# Substitutions in a minibinder designed against a DUF2846 protein

The target was a DUF2846 domain-containing protein from Burkholderiales, and the sequence used may represent only one domain. Its binding site consisted mainly of two loop segments rich in hydrophobic residues and glycine, which a 94-residue minibinder approached with helices 1 and 4.

Target sequence: MRFMKLATVLSIAIALTGCASGVKHKDMESSIPALQADKGRIYFFRSSSMFGAAIQPSITLDGQKVGDSKPGGFFFVDSNIGNHEVATSTEVEKKLTFTLEKGEVKYVKTSPSFGIMVGRIIPELANAEEAKKELPDLSYTGTATTK

Starting binder sequence: SSEEYKLMEELSDKLNKLVKEQNKKNQDEVIKIINKLADKLVKREKDPKKKEKIKKYKDRLISLVRQVLKYSGKPPLEHIASKIQHTKQQMILA

Folding the sequences together gives this model.
């Protein structure tokens, strides 16, 4: 009874604070698993900007949903080597293609932009230097319990 | 129409440029396109009440666009950008 009430309050508080509210990258970096041999890693991240904050489309990798574009959030997936396609959809579908190499880490930034009727979320490659500046204060939005 | 759609795309592109580079040149380019688009919407509209509605949203939209330089690099800019997108939508759908 009391544990259920406490868990309910915590769940409500997290939902009311809105977008990305997980552990920050700087606080979990040492707990992130090593990249497996024969795989690459793809980070997805979005700044905490309020512009377009209500627009949080699913992110697909090769046609499969891997997460959402959430303001102030990040997550990552380990994926097969080769060509990949990232997509987001609002009033239009926006695509990003790239080649993932063995042991490589790619960074995909999703950013709001003005659309004709509805705002858009644009996936783009970011270099590691840009990602190193932004990631530390972003919150993990994945389902993994890596801490 | 095709010309109106083209202006809508151009407006979106120039708004994205203005938010990225907050300067007078980019502001003036956005305002020029807003006026061109609003003029075409007003000319096409036959209902005098809807004509006035389009003009009121145009004026509000220009006012918001002029505020972008005032808040360059400050938190209110993101709020203004959201209002710009909403007001533009209202003008187009009027």
């Amino acid at each position: 009874m009391r544990f259920m009430k406490l868990a309910t309050v915590l769940s409500i508080a997290i939902a009311l604070t809105g977008c990305a509210s997980g552990v920050k990258h700087k606080d979990m970096e040492s707990s992130i698993p090593a990249l497996q041999a024969d795989k690459g890693r793809i980070y997805f991240f979005r700044s905490s900007s309020m512009f377009g904050a209500a627009i949080q489309p699913s992110i697909t990798l090769d046609g499969q949903k891997v997460g959402d574009s959430k303001p102030g959030g990040f997550f990552f997936v380990d994926s097969n080597i080769g060509n990949h396609e990232v997509a987001t959809s609002t009033e239009v579908e926006k695509k990003l293609t790239f080649t993932l190499e063995k042991g490589e880490v790619k960074y995909v930034k999703t950013s709001p932009s003005f659309g004709i009727m509805v705002g858009r979320i644009i996936p783009e490659l970011a270099n590691a230097e840009e990602a190193k500046k932004e990631l530390p204060d972003l919150s993990y939005t994945g389902t993994a319990t890596t801490k | 129409s095709s010309e109106e759609y083209k202006l809508m795309e151009e407006l979106s592109d120039k708004l994205n440029k203005l938010v990225k580079e907050q300067n007078k040149k980019n502001q003036d380019e956005v305002i020029k396109i807003i006026n061109k688009l609003a003029d075409k919407l007003v000319k096409r509209e036959k209902d005098p009440k809807k004509k006035e509605k389009i003009k009121k949203y145009k004026d509000r939209l220009i006012s918001l666009v002029r505020q972008v330089l005032k808040y360059s690099g400050k938190p209110p800019l993101e709020h203004i950008a959201s209002k710009i997108q909403h007001t533009k939508q209202q003008m187009i759908l009027a």

No binder described here was made or assayed; all structures and binding effects are computed predictions. Each step changed one binder residue in the baseline, the best design up to that point.

## 1. p.Ile92Arg

Ile92, in binder helix 4, rested against target Met117. The p.Ile92Arg variant's affinity was estimated to be lower than that of the baseline, which was retained. Arginine still reached Met117, but binder Leu93 no longer did. A charged side chain may have disturbed this hydrophobic packing.

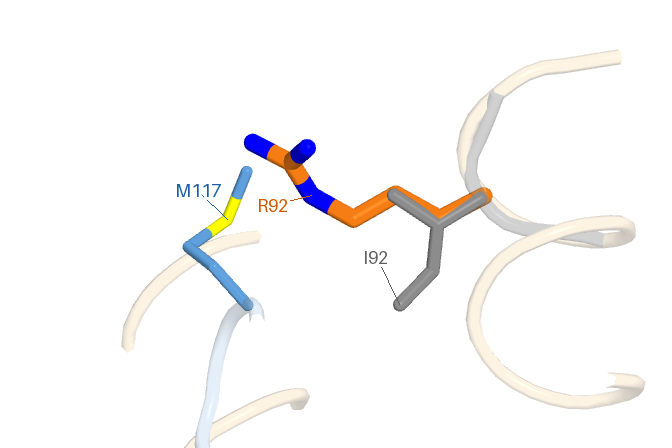
p.Ile92Arg beside target Met117, with the old binder laid onto the new pose (old side chain gray, new side chain orange, target residues blue). Here and below, any dashes link polar atoms that lie close in one sampled model; the text counts only contacts that most of the models share.

## 2. p.Asn16Asp

Asn16, in helix 1, packed against target Ser113 and Phe114 and hydrogen-bonded to the Phe114 backbone. The p.Asn16Asp complex was predicted to be tighter, and this variant became the baseline. Aspartate preserved those contacts and added a hydrogen bond to Ser113, while binder Glu9 gained a salt bridge to target Arg120. A carboxylate is a good acceptor for a serine hydroxyl, and either new interaction could have contributed.

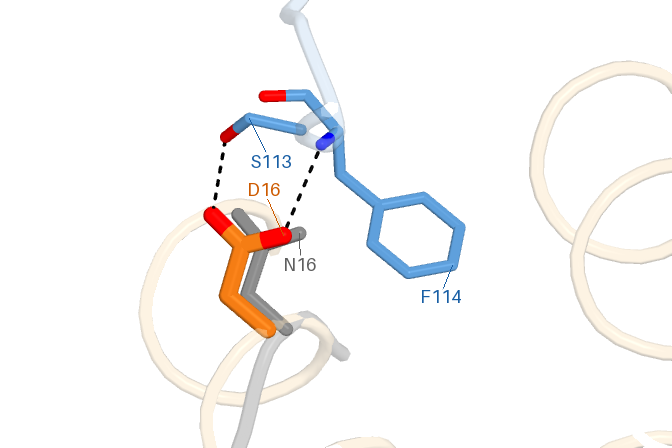
p.Asn16Asp with target Ser113 and Phe114.

## 3. p.Glu9Asn

Glu9, in helix 1, lay against target Ile116 and paired with Arg120. When p.Glu9Asn was introduced, predicted binding declined, and the substitution was dropped. The shorter, neutral asparagine kept the Ile116 contact but could not form the salt bridge, which probably accounted for the loss.

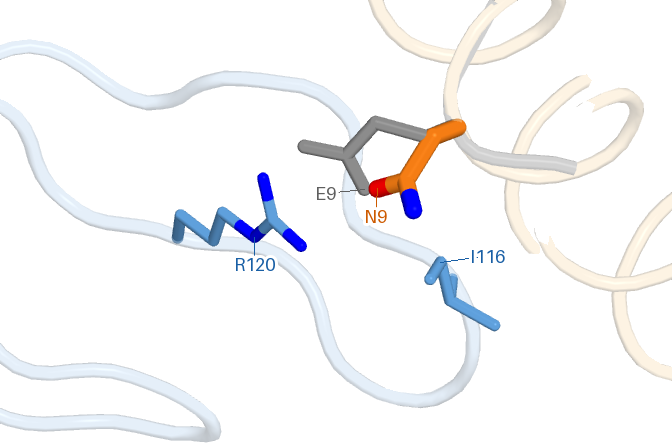
p.Glu9Asn with target Ile116 and Arg120.

## 4. p.Ser12Asn

Ser12, in helix 1, touched target Phe114 and hydrogen-bonded to the Gly115 backbone. The p.Ser12Asn variant's estimated affinity exceeded that of the baseline, and the substitution was carried forward. Asparagine packed against both Phe114 and Gly115, but the hydrogen bond disappeared, as did one between binder Lys88 and the target Ile116 backbone. The larger side chain may have fitted the loop more closely, although the contacts did not clearly explain the gain.

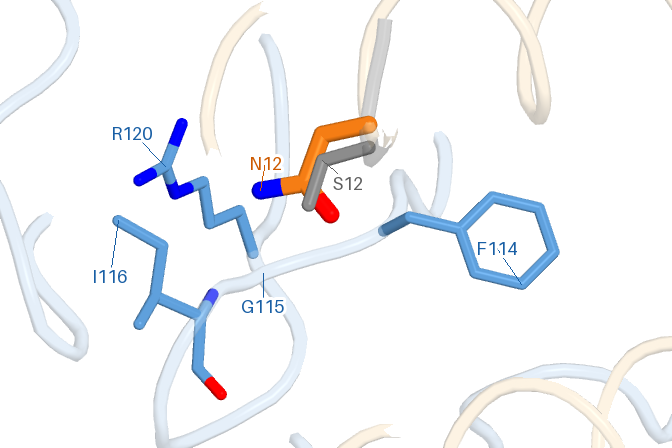
p.Ser12Asn with target Phe114, Gly115, Ile116 and Arg120.

## 5. p.Ala81Gly

Ala81, in helix 4, sat against target Phe51. The p.Ala81Gly complex was predicted to be much weaker, so alanine stayed. Glycine only grazed Phe51 and Phe114, and binder Glu78 lost a hydrogen bond to the target Met50 backbone. Removing the methyl group probably left a gap, and glycine may also have loosened the helix.

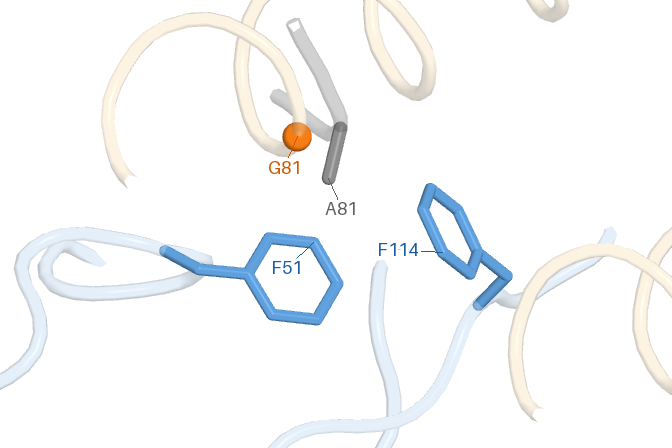
p.Ala81Gly with target Phe51 and Phe114.

## 6. p.Glu78Lys

Glu78, in helix 4, packed against target Ser49 and hydrogen-bonded to both that residue and the Met50 backbone. With p.Glu78Lys, modelled binding fell sharply, and the baseline was unchanged. Lysine contacted only Phe51. Its ammonium group cannot accept hydrogen bonds, so it probably could not replace the carboxylate as an anchor to this loop.

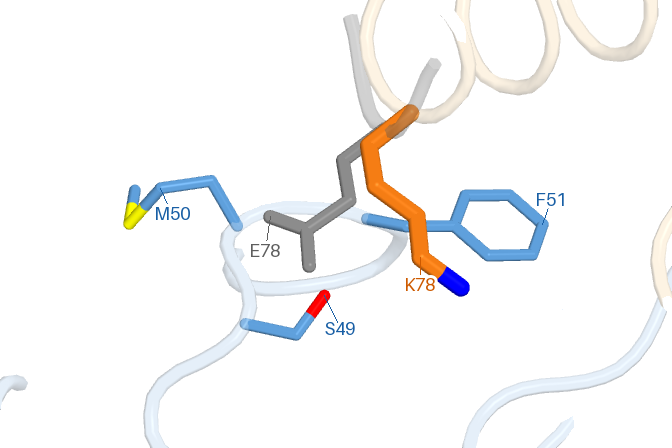
p.Glu78Lys with target Ser49, Met50 and Phe51.

## 7. p.Ser82Asn

Ser82, in helix 4, made only marginal contact with target Met50, Phe51 and Gly52. Affinity was estimated to be higher for p.Ser82Asn, which became the new baseline. Asparagine hydrogen-bonded to the backbone of Met50 and Gly52 and packed against Phe51, which binder Glu78 now also touched. The longer amide side chain, able both to donate and to accept hydrogen bonds, apparently bridged a gap that serine could not.

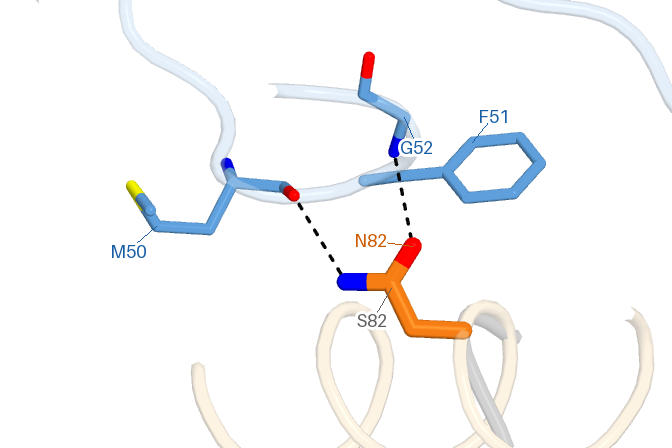
p.Ser82Asn with target Met50, Phe51 and Gly52.

## 8. p.Glu9Arg

This step returned to Glu9, the helix 1 partner of target Ile116 and Arg120. The p.Glu9Arg variant was predicted to bind less tightly than the baseline and was discarded. The salt bridge was lost, and the new arginine scarcely reached Ile116. Together with the asparagine result, this suggested a preference for negative charge opposite Arg120.

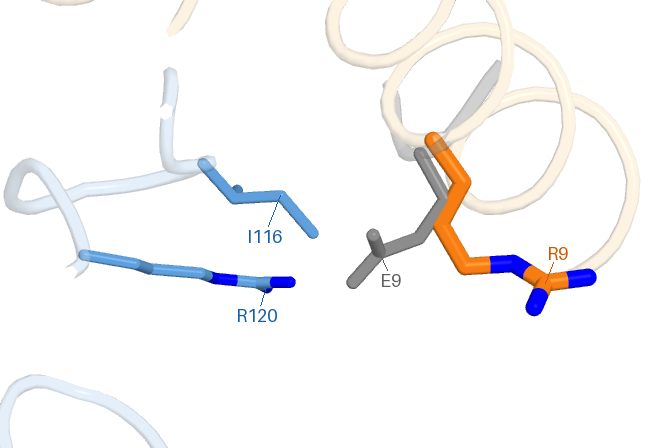
p.Glu9Arg with target Ile116 and Arg120.

## 9. p.Leu93Gln

Leu93, near the end of helix 4, contacted target Met117. When p.Leu93Gln was introduced, predicted binding held about steady, and leucine was kept. Glutamine also lay against Met117, suggesting that this terminal contact did not require a strictly hydrophobic side chain.

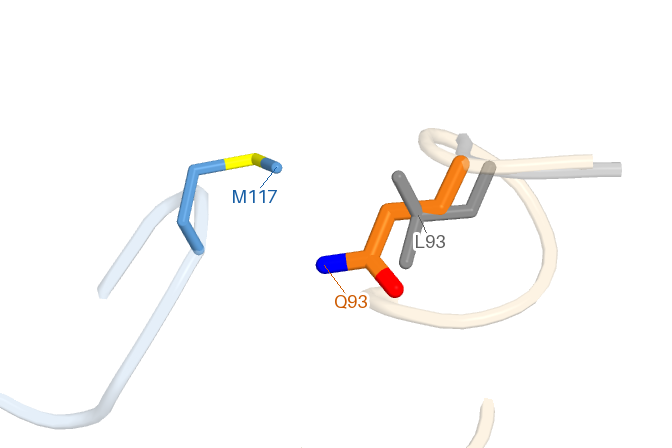
p.Leu93Gln with target Met117.

## 10. p.Glu78Arg

In the current baseline, Glu78 packed along target Ser49, Met50 and Phe51, with hydrogen bonds to Ser49 and the Met50 backbone. The p.Glu78Arg variant had a lower estimated affinity and was not adopted. Arginine retained a hydrogen bond to Ser49 and contact with Phe51. Like lysine, however, it lost the Met50 backbone bond, suggesting that the position called for an acceptor.

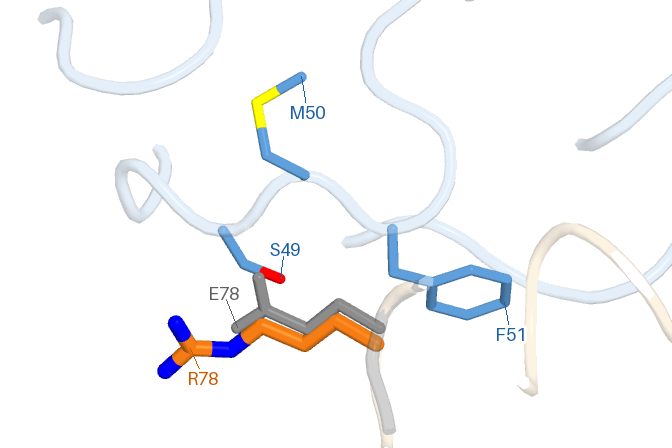
p.Glu78Arg with target Ser49, Met50 and Phe51.

## 11. p.Glu78Asp

Glu78, still hydrogen-bonded to target Ser49 and Met50, was next replaced by aspartate. The p.Glu78Asp complex was predicted to be about as tight as that of the baseline, which remained in place. Aspartate reproduced both the hydrogen bonds and the packing. The carboxylate therefore seemed to matter more than the length of the side chain.

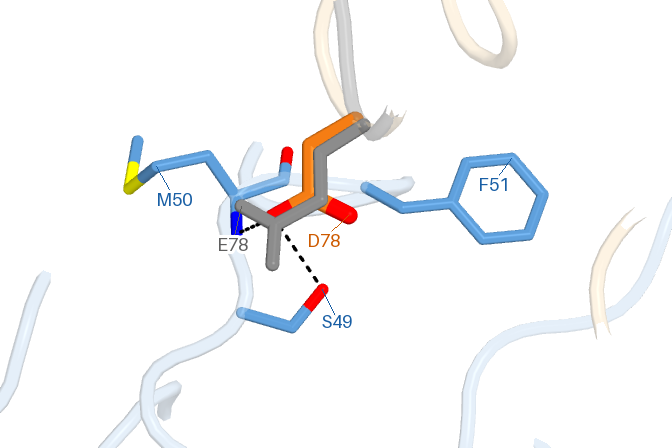
p.Glu78Asp with target Ser49, Met50 and Phe51.

## 12. p.Lys88Glu

Lys88, in helix 4, hydrogen-bonded to the backbone of target Gly115. Introducing p.Lys88Glu caused a large decline in predicted binding, and lysine was retained. Glutamate merely brushed Phe114 and Gly115. Binder Asn12 gained a backbone hydrogen bond to Gly115 and binder Gln85 packed against it, but these did not compensate. Lysine probably donated to a backbone carbonyl, a role that a carboxylate cannot fill.

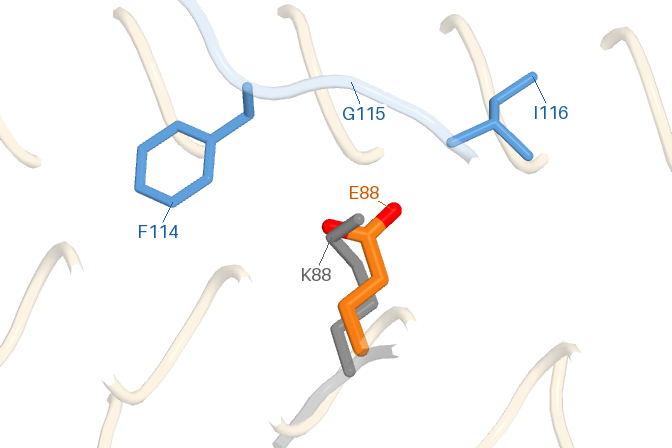
p.Lys88Glu with target Phe114, Gly115 and Ile116.

## 13. p.Ala81Phe

Ala81, which contacted target Phe51 from helix 4, was replaced by phenylalanine. The p.Ala81Phe variant's estimated affinity was close to that of the baseline, so alanine stayed. The ring packed against Phe51 and Phe114, and binder Val19 gained contact with Phe51. Given the glycine result, the position seemed to need a side chain, but a methyl group apparently sufficed.

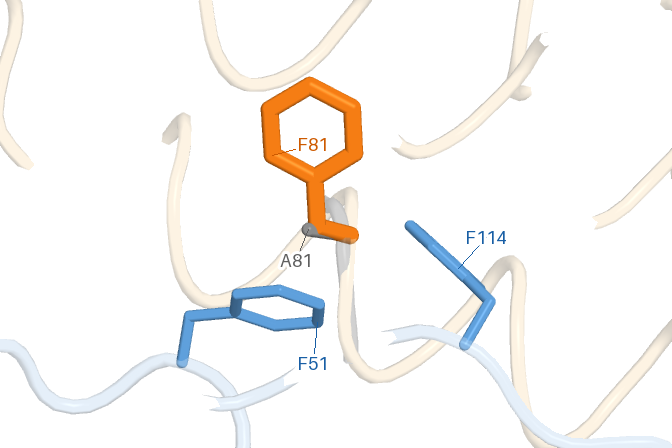
p.Ala81Phe with target Phe51 and Phe114.

## 14. p.Leu93Phe

Leu93 still lay against target Met117 at the end of helix 4. The p.Leu93Phe variant was predicted to bind about as tightly as the baseline and was not carried forward. Phenylalanine reached Ile116 as well as Met117. Since neither this substitution nor glutamine made an appreciable difference, the position probably occupied a permissive edge of the interface.

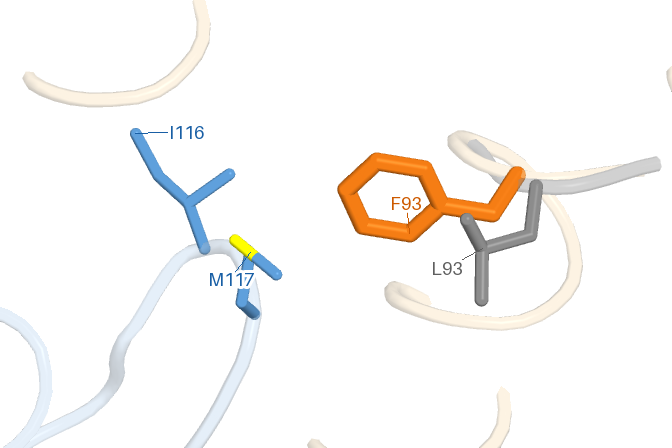
p.Leu93Phe with target Ile116 and Met117.

## 15. p.Gln85Asn

Gln85, in helix 4, packed against target Phe114 and hydrogen-bonded to the Gly115 backbone. With p.Gln85Asn, computed binding dropped steeply, and glutamine was kept. Asparagine maintained the packing but lost the hydrogen bond. Its amide, shorter by one methylene group, probably fell short of the loop backbone.

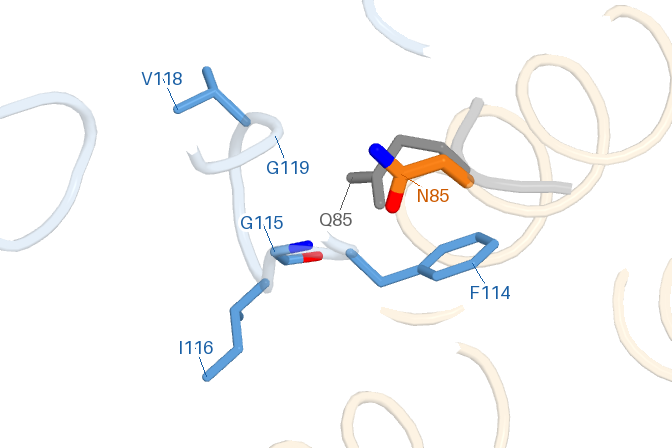
p.Gln85Asn with target Phe114, Gly115, Ile116, Val118 and Gly119.

## 16. p.Leu15Arg

Leu15, in helix 1, packed against target Phe114. The p.Leu15Arg variant's affinity was estimated to be far below that of the baseline, which was retained. Its position on the target could not be modelled reliably, so no new contacts were assigned. A long, charged side chain was probably incompatible with the hydrophobic surface that received Phe114.

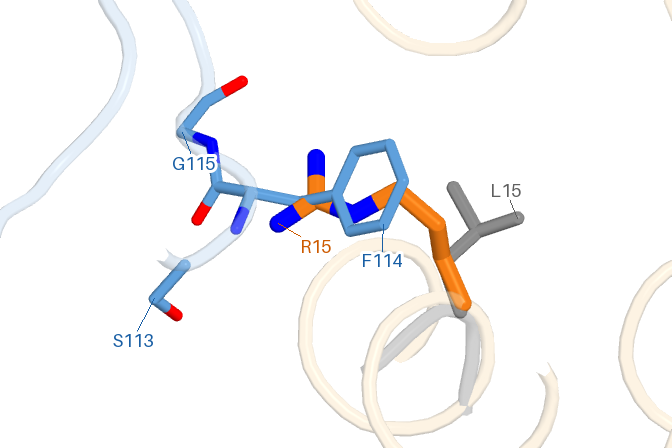
p.Leu15Arg near target Ser113, Phe114 and Gly115, with the variant laid onto the earlier design's pose.

## 17. p.Leu15Thr

Leu15, the helix 1 neighbor of target Phe114, was next replaced by threonine. The p.Leu15Thr complex was predicted to be much weaker, and leucine again stayed. This variant also lacked a dependable binding geometry. Threonine is small, polar and less suited to helices than leucine. Both substitutions at this position pointed to a need for hydrophobic bulk, whether for contact with Phe114 or for the binder's own packing.

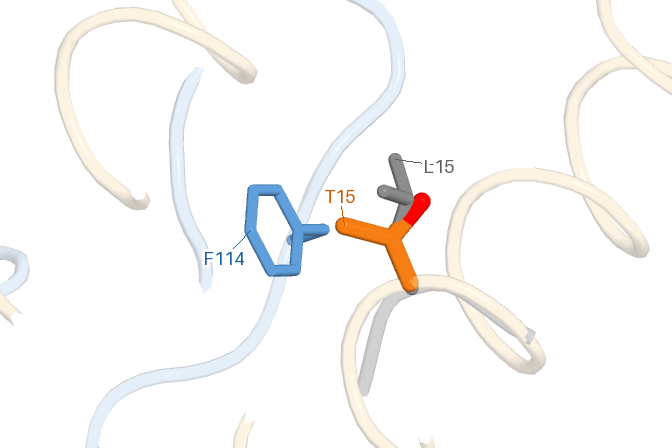
p.Leu15Thr near target Phe114, with the variant laid onto the earlier design's pose.

## Final design

The best design was p.Ser12Asn/p.Asn16Asp/p.Ser82Asn. It was predicted to bind far more strongly than the starting binder, and its interface was modelled with confidence.

Final binder sequence: SSEEYKLMEELNDKLDKLVKEQNKKNQDEVIKIINKLADKLVKREKDPKKKEKIKKYKDRLISLVRQVLKYSGKPPLEHIANKIQHTKQQMILA

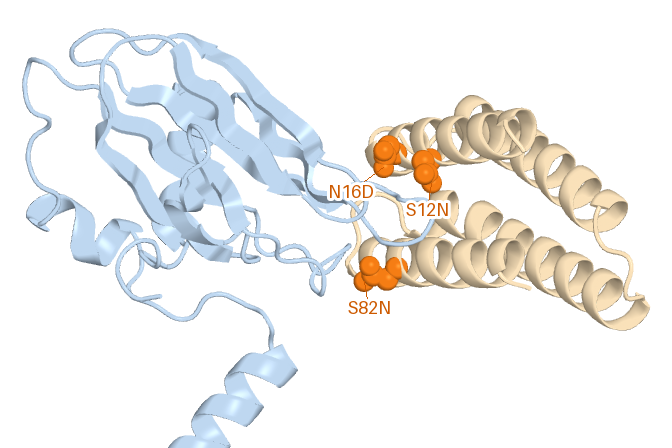
The whole final complex, with the target pale blue, the binder pale orange and the side chains that differ from the start as orange spheres.

## What the predictions favored

The predictions favored hydrophobic packing around the target's two phenylalanines. Binder Leu15 was especially sensitive beside Phe114, which also contacted binder Val19 and Ile84, both left unvaried. Against target Phe51, position 81 accommodated alanine or phenylalanine. Binder Tyr5 and Met8, also unvaried, covered target Ile116, while position 93 tolerated varied side chains beside Met117.

Around this packing, the predictions favored polar groups matched to the loops in chemistry and reach. Target Ser49 through Gly52 were best served by a carboxylate at binder position 78 and asparagine at 82. Target Ser113 through Gly115 suited aspartate at 16, asparagine at 12, glutamine at 85 and lysine at 88, and target Arg120 suited glutamate at 9.

The changes to avoid, by these predictions, were polar or charged residues at 15, glycine at 81, basic residues at 78, a shortened amide at 85, an acid at 88, loss of the acid at 9 and arginine at 92.